# Tuning a helical minibinder against a DUF3263 protein

The starting design is a 64-residue minibinder that lays two helices against a mostly helical surface of its target, a DUF3263 domain-containing protein from Actinomycetota.

Target sequence: MAQALQSTTTPPSTPLTEQEMAILDFEKCWWQAKVSKETEIRDRFGITIARYYQILNSLLDRPEALCHDPLLVKRLRRLREQRQRERSASRLTSR

Starting design: SNQYEEDAYYLVYLREDVADAQKYAAEYKKLLGNPEARETYRELLQIIKALEKEIARVEREMDQ

Co-folded model of the target and the binder:
Amino acid sequence: MAQALQSTTTPPSTPLTEQEMAILDFEKCWWQAKVSKETEIRDRFGITIARYYQILNSLLDRPEALCHDPLLVKRLRRLREQRQRERSASRLTSR
Amino acid sequence: SNQYEEDAYYLVYLREDVADAQKYAAEYKKLLGNPEARETYRELLQIIKALEKEIARVEREMDQ
């Protein structure tokens, strides 16, 4: 039986790494844990909150992440846009 | 300095997550006759509670 089909013709871009998948999976289910999200991020990934969201935002633009969890990625893209809109519309008229 | 900025950054994400979960919960609350929608509604309430707890913790750290 020949397996030549799998050897030479490489498909497109690389799959998500184990950590990248773990970050997406954690973002989906973090609310089920008894400890704080920030504590879990530092314990599981050894990174700051800012780095976590930077990695997450980078993942949102990757097709592999969209394939992994389309609903999560679409929701997070919407939240990113909403945050950007609040920053742009922020005027100091709040007195 | 870096801690305050990280907390402020995090709080923005958490608050937007709360608003999003609340929108979905309000929509599912109209569908409670469907058993799957009732389950989703219950989960959204749990998510909101977890988010509010995290927000309260972060706000206290920022005040100090």

The binder's first helix runs from the target's Ile49 and Tyr53 toward its Arg78, Leu79 and Arg83. The second lies against the target's Trp30 and Trp31 and the stretch from Ser36 to Glu38.

All structures and outcomes here are computed predictions, not measurements, and real binding may differ. Each round ranks a variant against the baseline, the best design so far, and its edits carry forward only if it ranks higher.

## Round 1: I47K

The edit I47K replaces a second-helix isoleucine that rests against the target's Trp31. The predicted outcome for binding is a steep decline.

The variant has no reliable placement on the target, so its contacts cannot be read. In this particular sequence, a flexible, charged lysine may fail to make up for the lost hydrophobic packing.

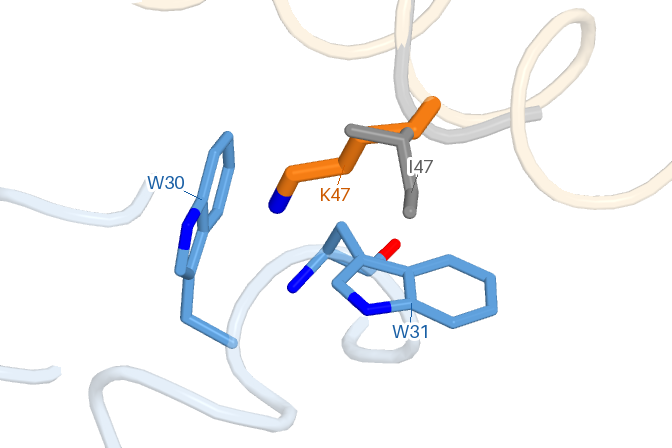
I47K overlaid on the earlier pose, with the old side chain gray, the new one orange and target Trp30 and Trp31 blue. In every panel, a dashed line is a polar contact in that particular model; a bond that most other predictions lack is treated as absent in the text.

## Round 2: L51Q+E54M

On the second helix, Leu51 touches target Trp30, while Glu54 lies against target Ser36 and Lys37 and hydrogen-bonds to the backbone of Lys37 and Glu38. Judged against the baseline, L51Q+E54M confers much weaker predicted binding.

No dependable pose emerges. Glutamine makes a hydrophobic contact polar, and methionine cannot reproduce the carboxylate's hydrogen bonds, so either could be responsible.

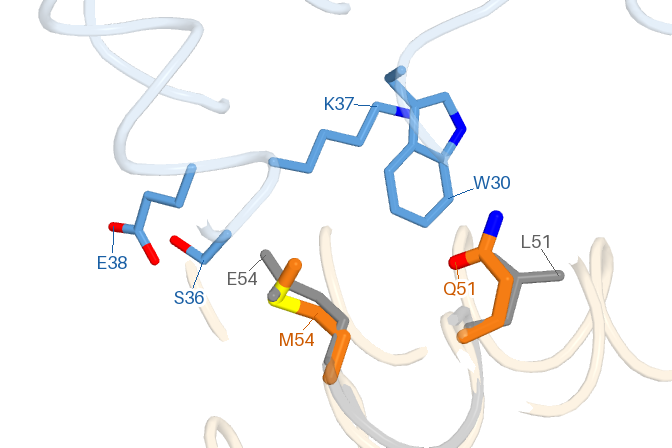
L51Q+E54M overlaid on the earlier pose, with target Trp30, Ser36, Lys37 and Glu38.

## Round 3: D20Q+R57S

Asp20 in the first helix meets target Leu79, and Arg57 in the second forms a salt bridge with target Glu38. In this binder, D20Q+R57S sharply reduces modelled binding.

The binder's position becomes uncertain. Serine cannot keep the salt bridge, and glutamine removes a negative charge near the target's arginines, so both edits may contribute.

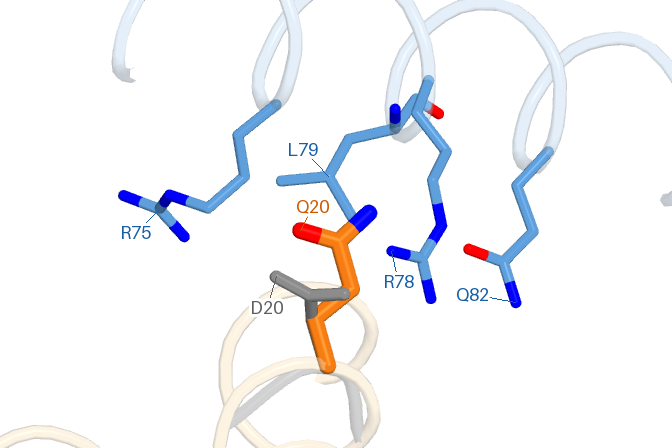
D20Q overlaid on the earlier pose, with target Arg75, Arg78, Leu79 and Gln82.

## Round 4: V12M+D20H

Two edits are made to the first helix: V12M+D20H. Val12 has no consistent target contact, while Asp20 touches target Leu79. The expected outcome for binding is a decline.

The new contacts are unresolved. Both variants lacking Asp20 fall behind, which suggests that its charge is useful, although neither changes it alone.

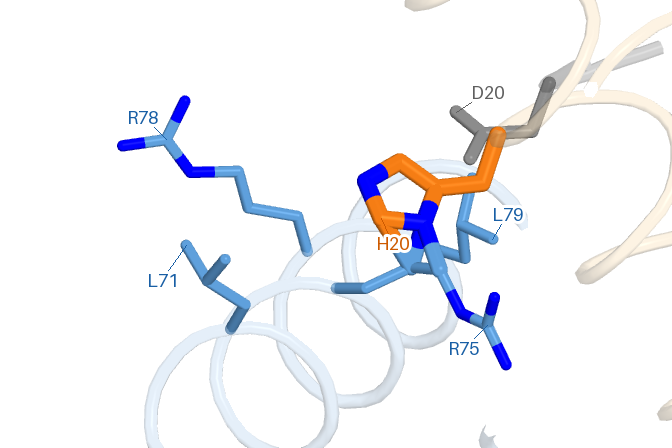
D20H with target Leu71, Arg75, Arg78 and Leu79.

## Round 5: E54I

Binder Glu54, which hydrogen-bonds to the target backbone at Lys37 and Glu38, now changes alone. Against the baseline, E54I greatly diminishes predicted binding.

No trustworthy pose is found. Isoleucine, like methionine, offers a nonpolar side chain where the target backbone probably needs a good hydrogen-bond acceptor.

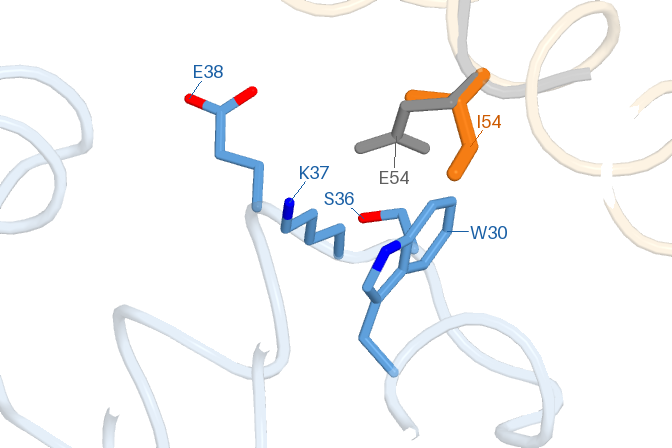
E54I overlaid on the earlier pose, with target Trp30, Ser36, Lys37 and Glu38.

## Round 6: E6V+K23E

In the first helix, Glu6 only grazes target Arg42, Thr48, Ile49 and Ala50, and Lys23 sits near the similarly charged target Arg78. Here E6V+K23E reduces computed binding.

Reversing the charge at position 23 looks helpful on paper, but losing Glu6 near an arginine might offset any gain. Without a reliable pose, the cause stays open.

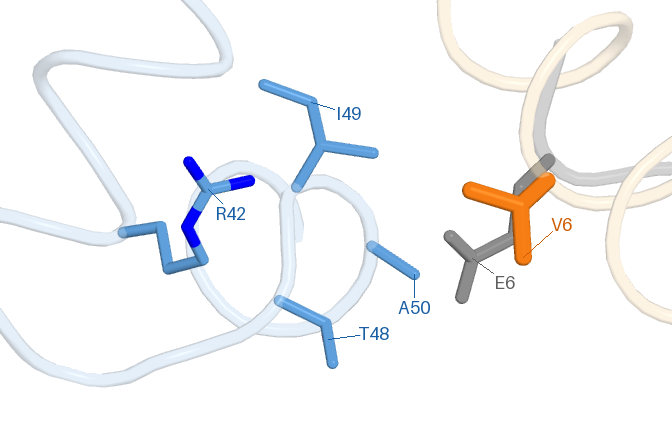
E6V with target Arg42, Thr48, Ile49 and Ala50.

## Round 7: D17L

The edit D17L removes a first-helix aspartate lying close to another acid, target Glu27. The predicted result is a large loss of binding.

The variant cannot be placed with confidence. Target Arg75 is also nearby, so the aspartate's attraction to it may outweigh the repulsion from Glu27. Judge a charge by all of its neighbours.

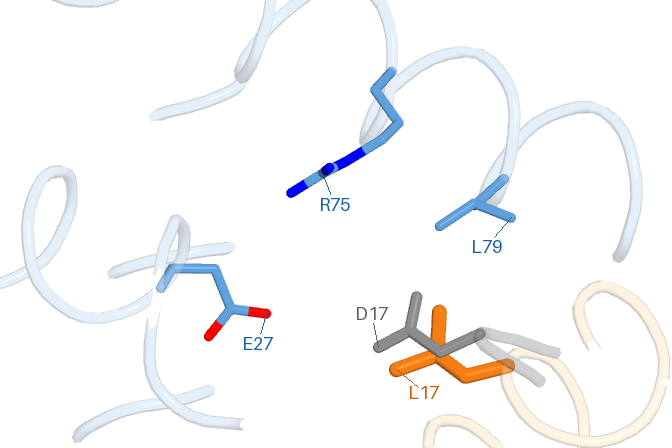
D17L with target Glu27, Arg75 and Leu79.

## Round 8: Y10E+V12Q

Binder Tyr10 nestles against target Glu38, Ile49 and Tyr53, while binder Val12 has no regular partner. Compared with the baseline, Y10E+V12Q gives far poorer modelled binding.

No clear binding mode remains. Glutamate at position 10 gives up the aromatic ring and brings an acid toward Glu38, a plausible cause, though V12Q may share the blame.

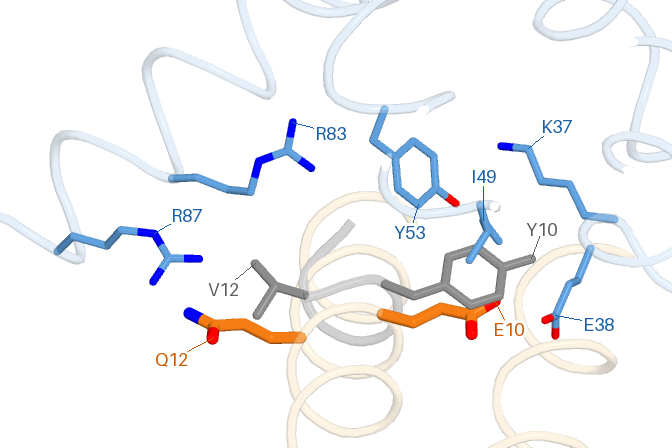
Y10E+V12Q with target Lys37, Glu38, Ile49, Tyr53, Arg83 and Arg87.

## Round 9: Y10F

Y10F keeps the ring that meets target Glu38, Ile49 and Tyr53 and removes only its hydroxyl. In this binder, the edit severely reduces predicted binding.

The pose is again uncertain. The hydroxyl appears to matter, perhaps by suiting the polar edge of this patch, but the packing contacts alone do not explain so large an effect.

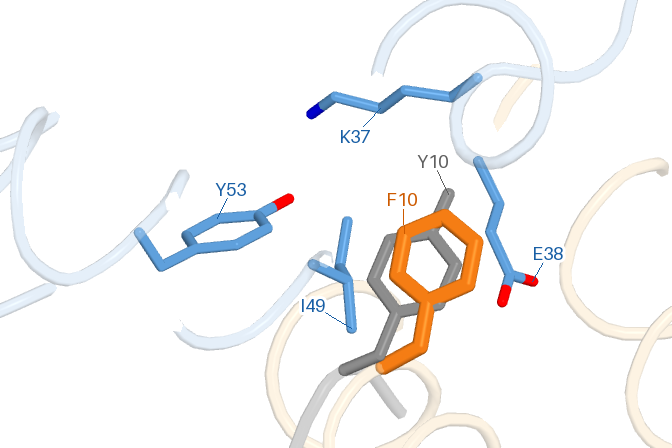
Y10F with target Lys37, Glu38, Ile49 and Tyr53.

## Round 10: Y9E+E16V

The first helix receives Y9E+E16V, replacing a tyrosine that touches target Ala50 and a glutamate that lies against target Arg83. The predicted outcome for binding is a large improvement, and both edits enter the baseline.

Glu9 forms a salt bridge with target Arg87, and Val16 fits against target Leu79, Gln82 and Arg83. The pair seems to move an acid to where it can pair well, while giving the leucine and its neighbours' carbon chains a nonpolar partner. Neither edit can be credited alone.

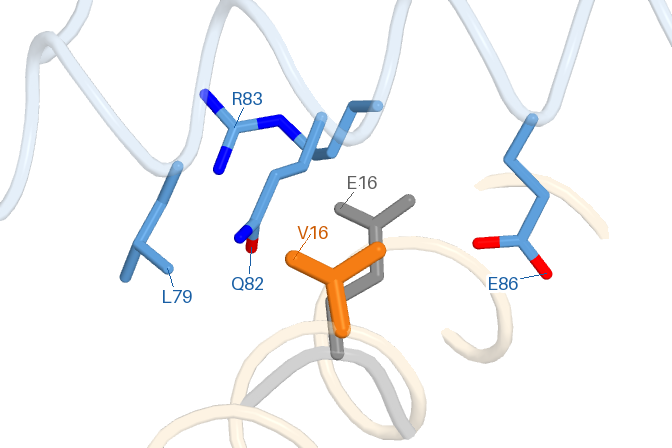
E16V with target Leu79, Gln82, Arg83 and Glu86.

## Round 11: E9A+V16W

Binder Glu9 now pairs with target Arg87, and binder Val16 sits among target Leu79, Gln82 and Arg83. Judged against the new baseline, E9A+V16W confers much weaker computed binding.

The complex has no dependable arrangement. Alanine cannot form the salt bridge, and tryptophan may be too bulky for the space that valine fills.

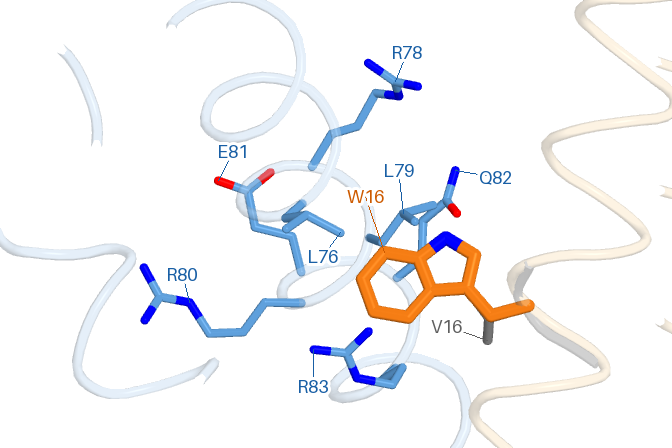
V16W overlaid on the earlier pose, with target residues including Leu79, Gln82 and Arg83.

## Round 12: V18L+D63A

Neither Val18 in the first helix nor Asp63 at the end of the second keeps steady contact with the target. In this binder, V18L+D63A boosts predicted binding, and both edits carry forward.

The new residues make no steady target contact either, so contacts do not explain the gain. Leucine and alanine favor helices more than valine and aspartate do, and may steady the binder's fold.

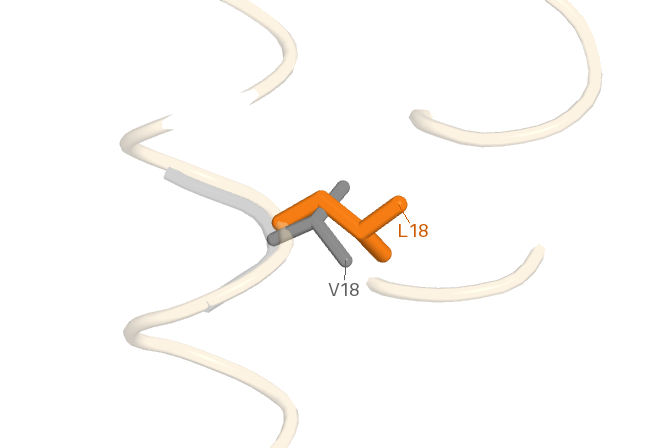
V18L, with no target residue close enough to be drawn.

## Round 13: V16T+A50M

One edit is made in each helix: V16T+A50M. Val16 touches target Leu79, Gln82 and Arg83, and Ala50 tucks against target Trp30 and Trp31. The expected outcome for binding is a steep decline.

The binder shifts. Thr16 has no stable contact, Met50 meets Leu79 and Gln82 instead of the tryptophans, and binder Glu9 loses its bridge to target Arg87. Methionine may overfill alanine's site, while threonine's hydroxyl may suit valine's site poorly.

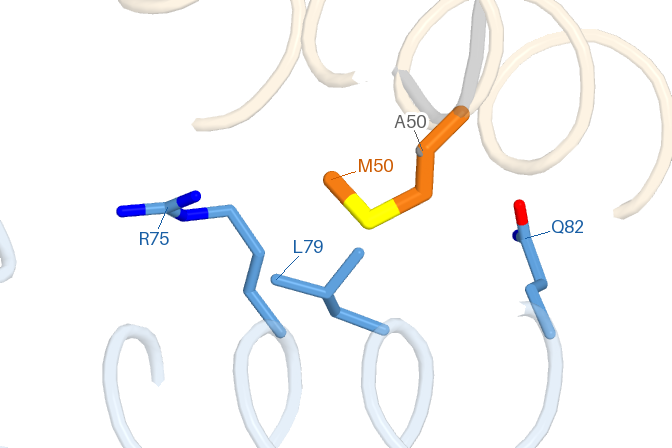
A50M with target Arg75, Leu79 and Gln82, the old binder overlaid on the new pose.

## Round 14: Q46K

Gln46 in the second helix leans on target Trp31. Relative to the baseline, Q46K greatly diminishes modelled binding.

Lys46 still touches Trp31, and binder Glu54 no longer sits close to the like charge of target Glu38. Neither observation accounts for the drop.

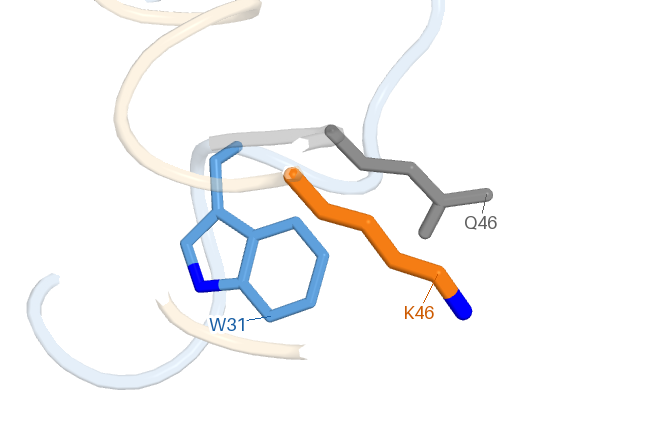
Q46K with target Trp31.

## Round 15: I47K

Binder Ile47 still rests on target Trp31, as in round 1, but the baseline now carries Y9E+E16V+V18L+D63A. In this binder, I47K boosts predicted binding and is kept.

Lys47 holds the Trp31 contact despite lying near the positive target Arg75. Elsewhere, binder Asp17 gains a salt bridge to Arg75, binder Tyr10 regains contact with target Glu38, and binder Glu54 hydrogen-bonds to target Ser36. The binder's Glu43 and Gln46 lose touch with Trp31.

The earlier edits may anchor the binder well enough for it to adjust around the lysine, whose long carbon chain can lie along an aromatic ring. The same edit can have opposite effects in different sequences.

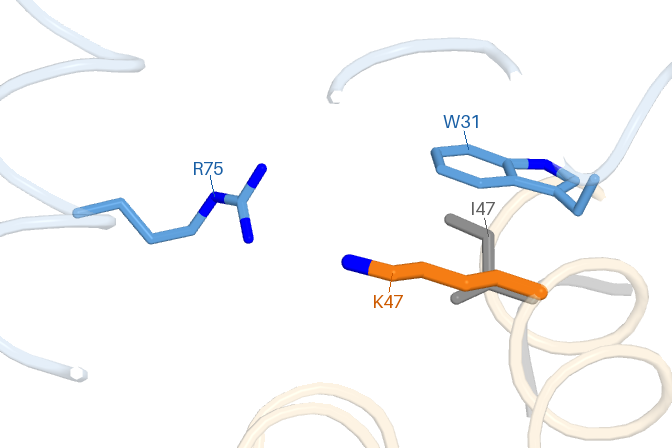
I47K with target Trp31 and Arg75.

## Round 16: Y13Q+K47V

The binder receives Y13Q+K47V. Tyr13 in the first helix lies against target Tyr53 and Arg83 and hydrogen-bonds to target Asn57, while Lys47 touches target Trp31. The predicted outcome for binding is a large decline.

Gln13 keeps only the Tyr53 contact, and Val47 still meets Trp31. The pose shifts, separating binder Glu9, Val12 and Val16 from target Arg87, Arg83 and Leu79, respectively. Losing a ring that spans separate parts of the target is a likely cause, but K47V may contribute.

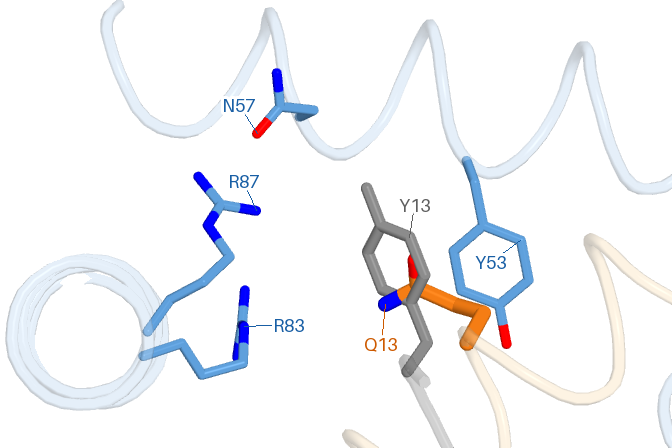
Y13Q with target Tyr53, Asn57, Arg83 and Arg87.

## The resulting design

The best design is the round 15 variant, Y9E+E16V+V18L+I47K+D63A. Its predicted binding ranks far above that of the start, and its interface is modelled with confidence.

Final sequence: SNQYEEDAEYLVYLRVDLADAQKYAAEYKKLLGNPEARETYRELLQKIKALEKEIARVEREMAQ

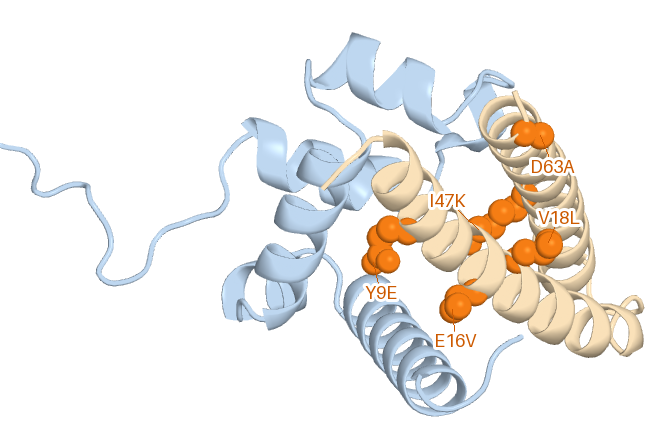
The whole final complex, with the target pale blue, the binder pale orange and side chains that differ from the start as orange spheres.

## What this target wants from a binder

On the binder's first helix, the predictions favor tyrosines at positions 10 and 13 around target Tyr53, and a compact nonpolar residue at 16 beside target Leu79. Acids at 9, 17 and 20 pair with target Arg87, Arg75 and Arg78, respectively, and binder Tyr24 adds a hydrogen bond to Arg78.

On the second helix, they favor a small alanine at 50 and a hydrophobic leucine at 51 against the target's tryptophan patch. Glutamate at 54 engages target Ser36 and the adjoining backbone, and arginine at 57 pairs with target Glu38. Lysine at 47 is favored only with the other retained edits present, and helix-friendly residues away from the interface may help.

The predictions argue against hydrophobic replacements at 17 or 54, removing the hydroxyl of Tyr10, and lysine at 46. With less certainty, because the edits come in pairs, they also disfavor bulk at 16 or 50, polar replacements for Val16 or Leu51, and losing Tyr13 or the charges at 9, 20 and 57.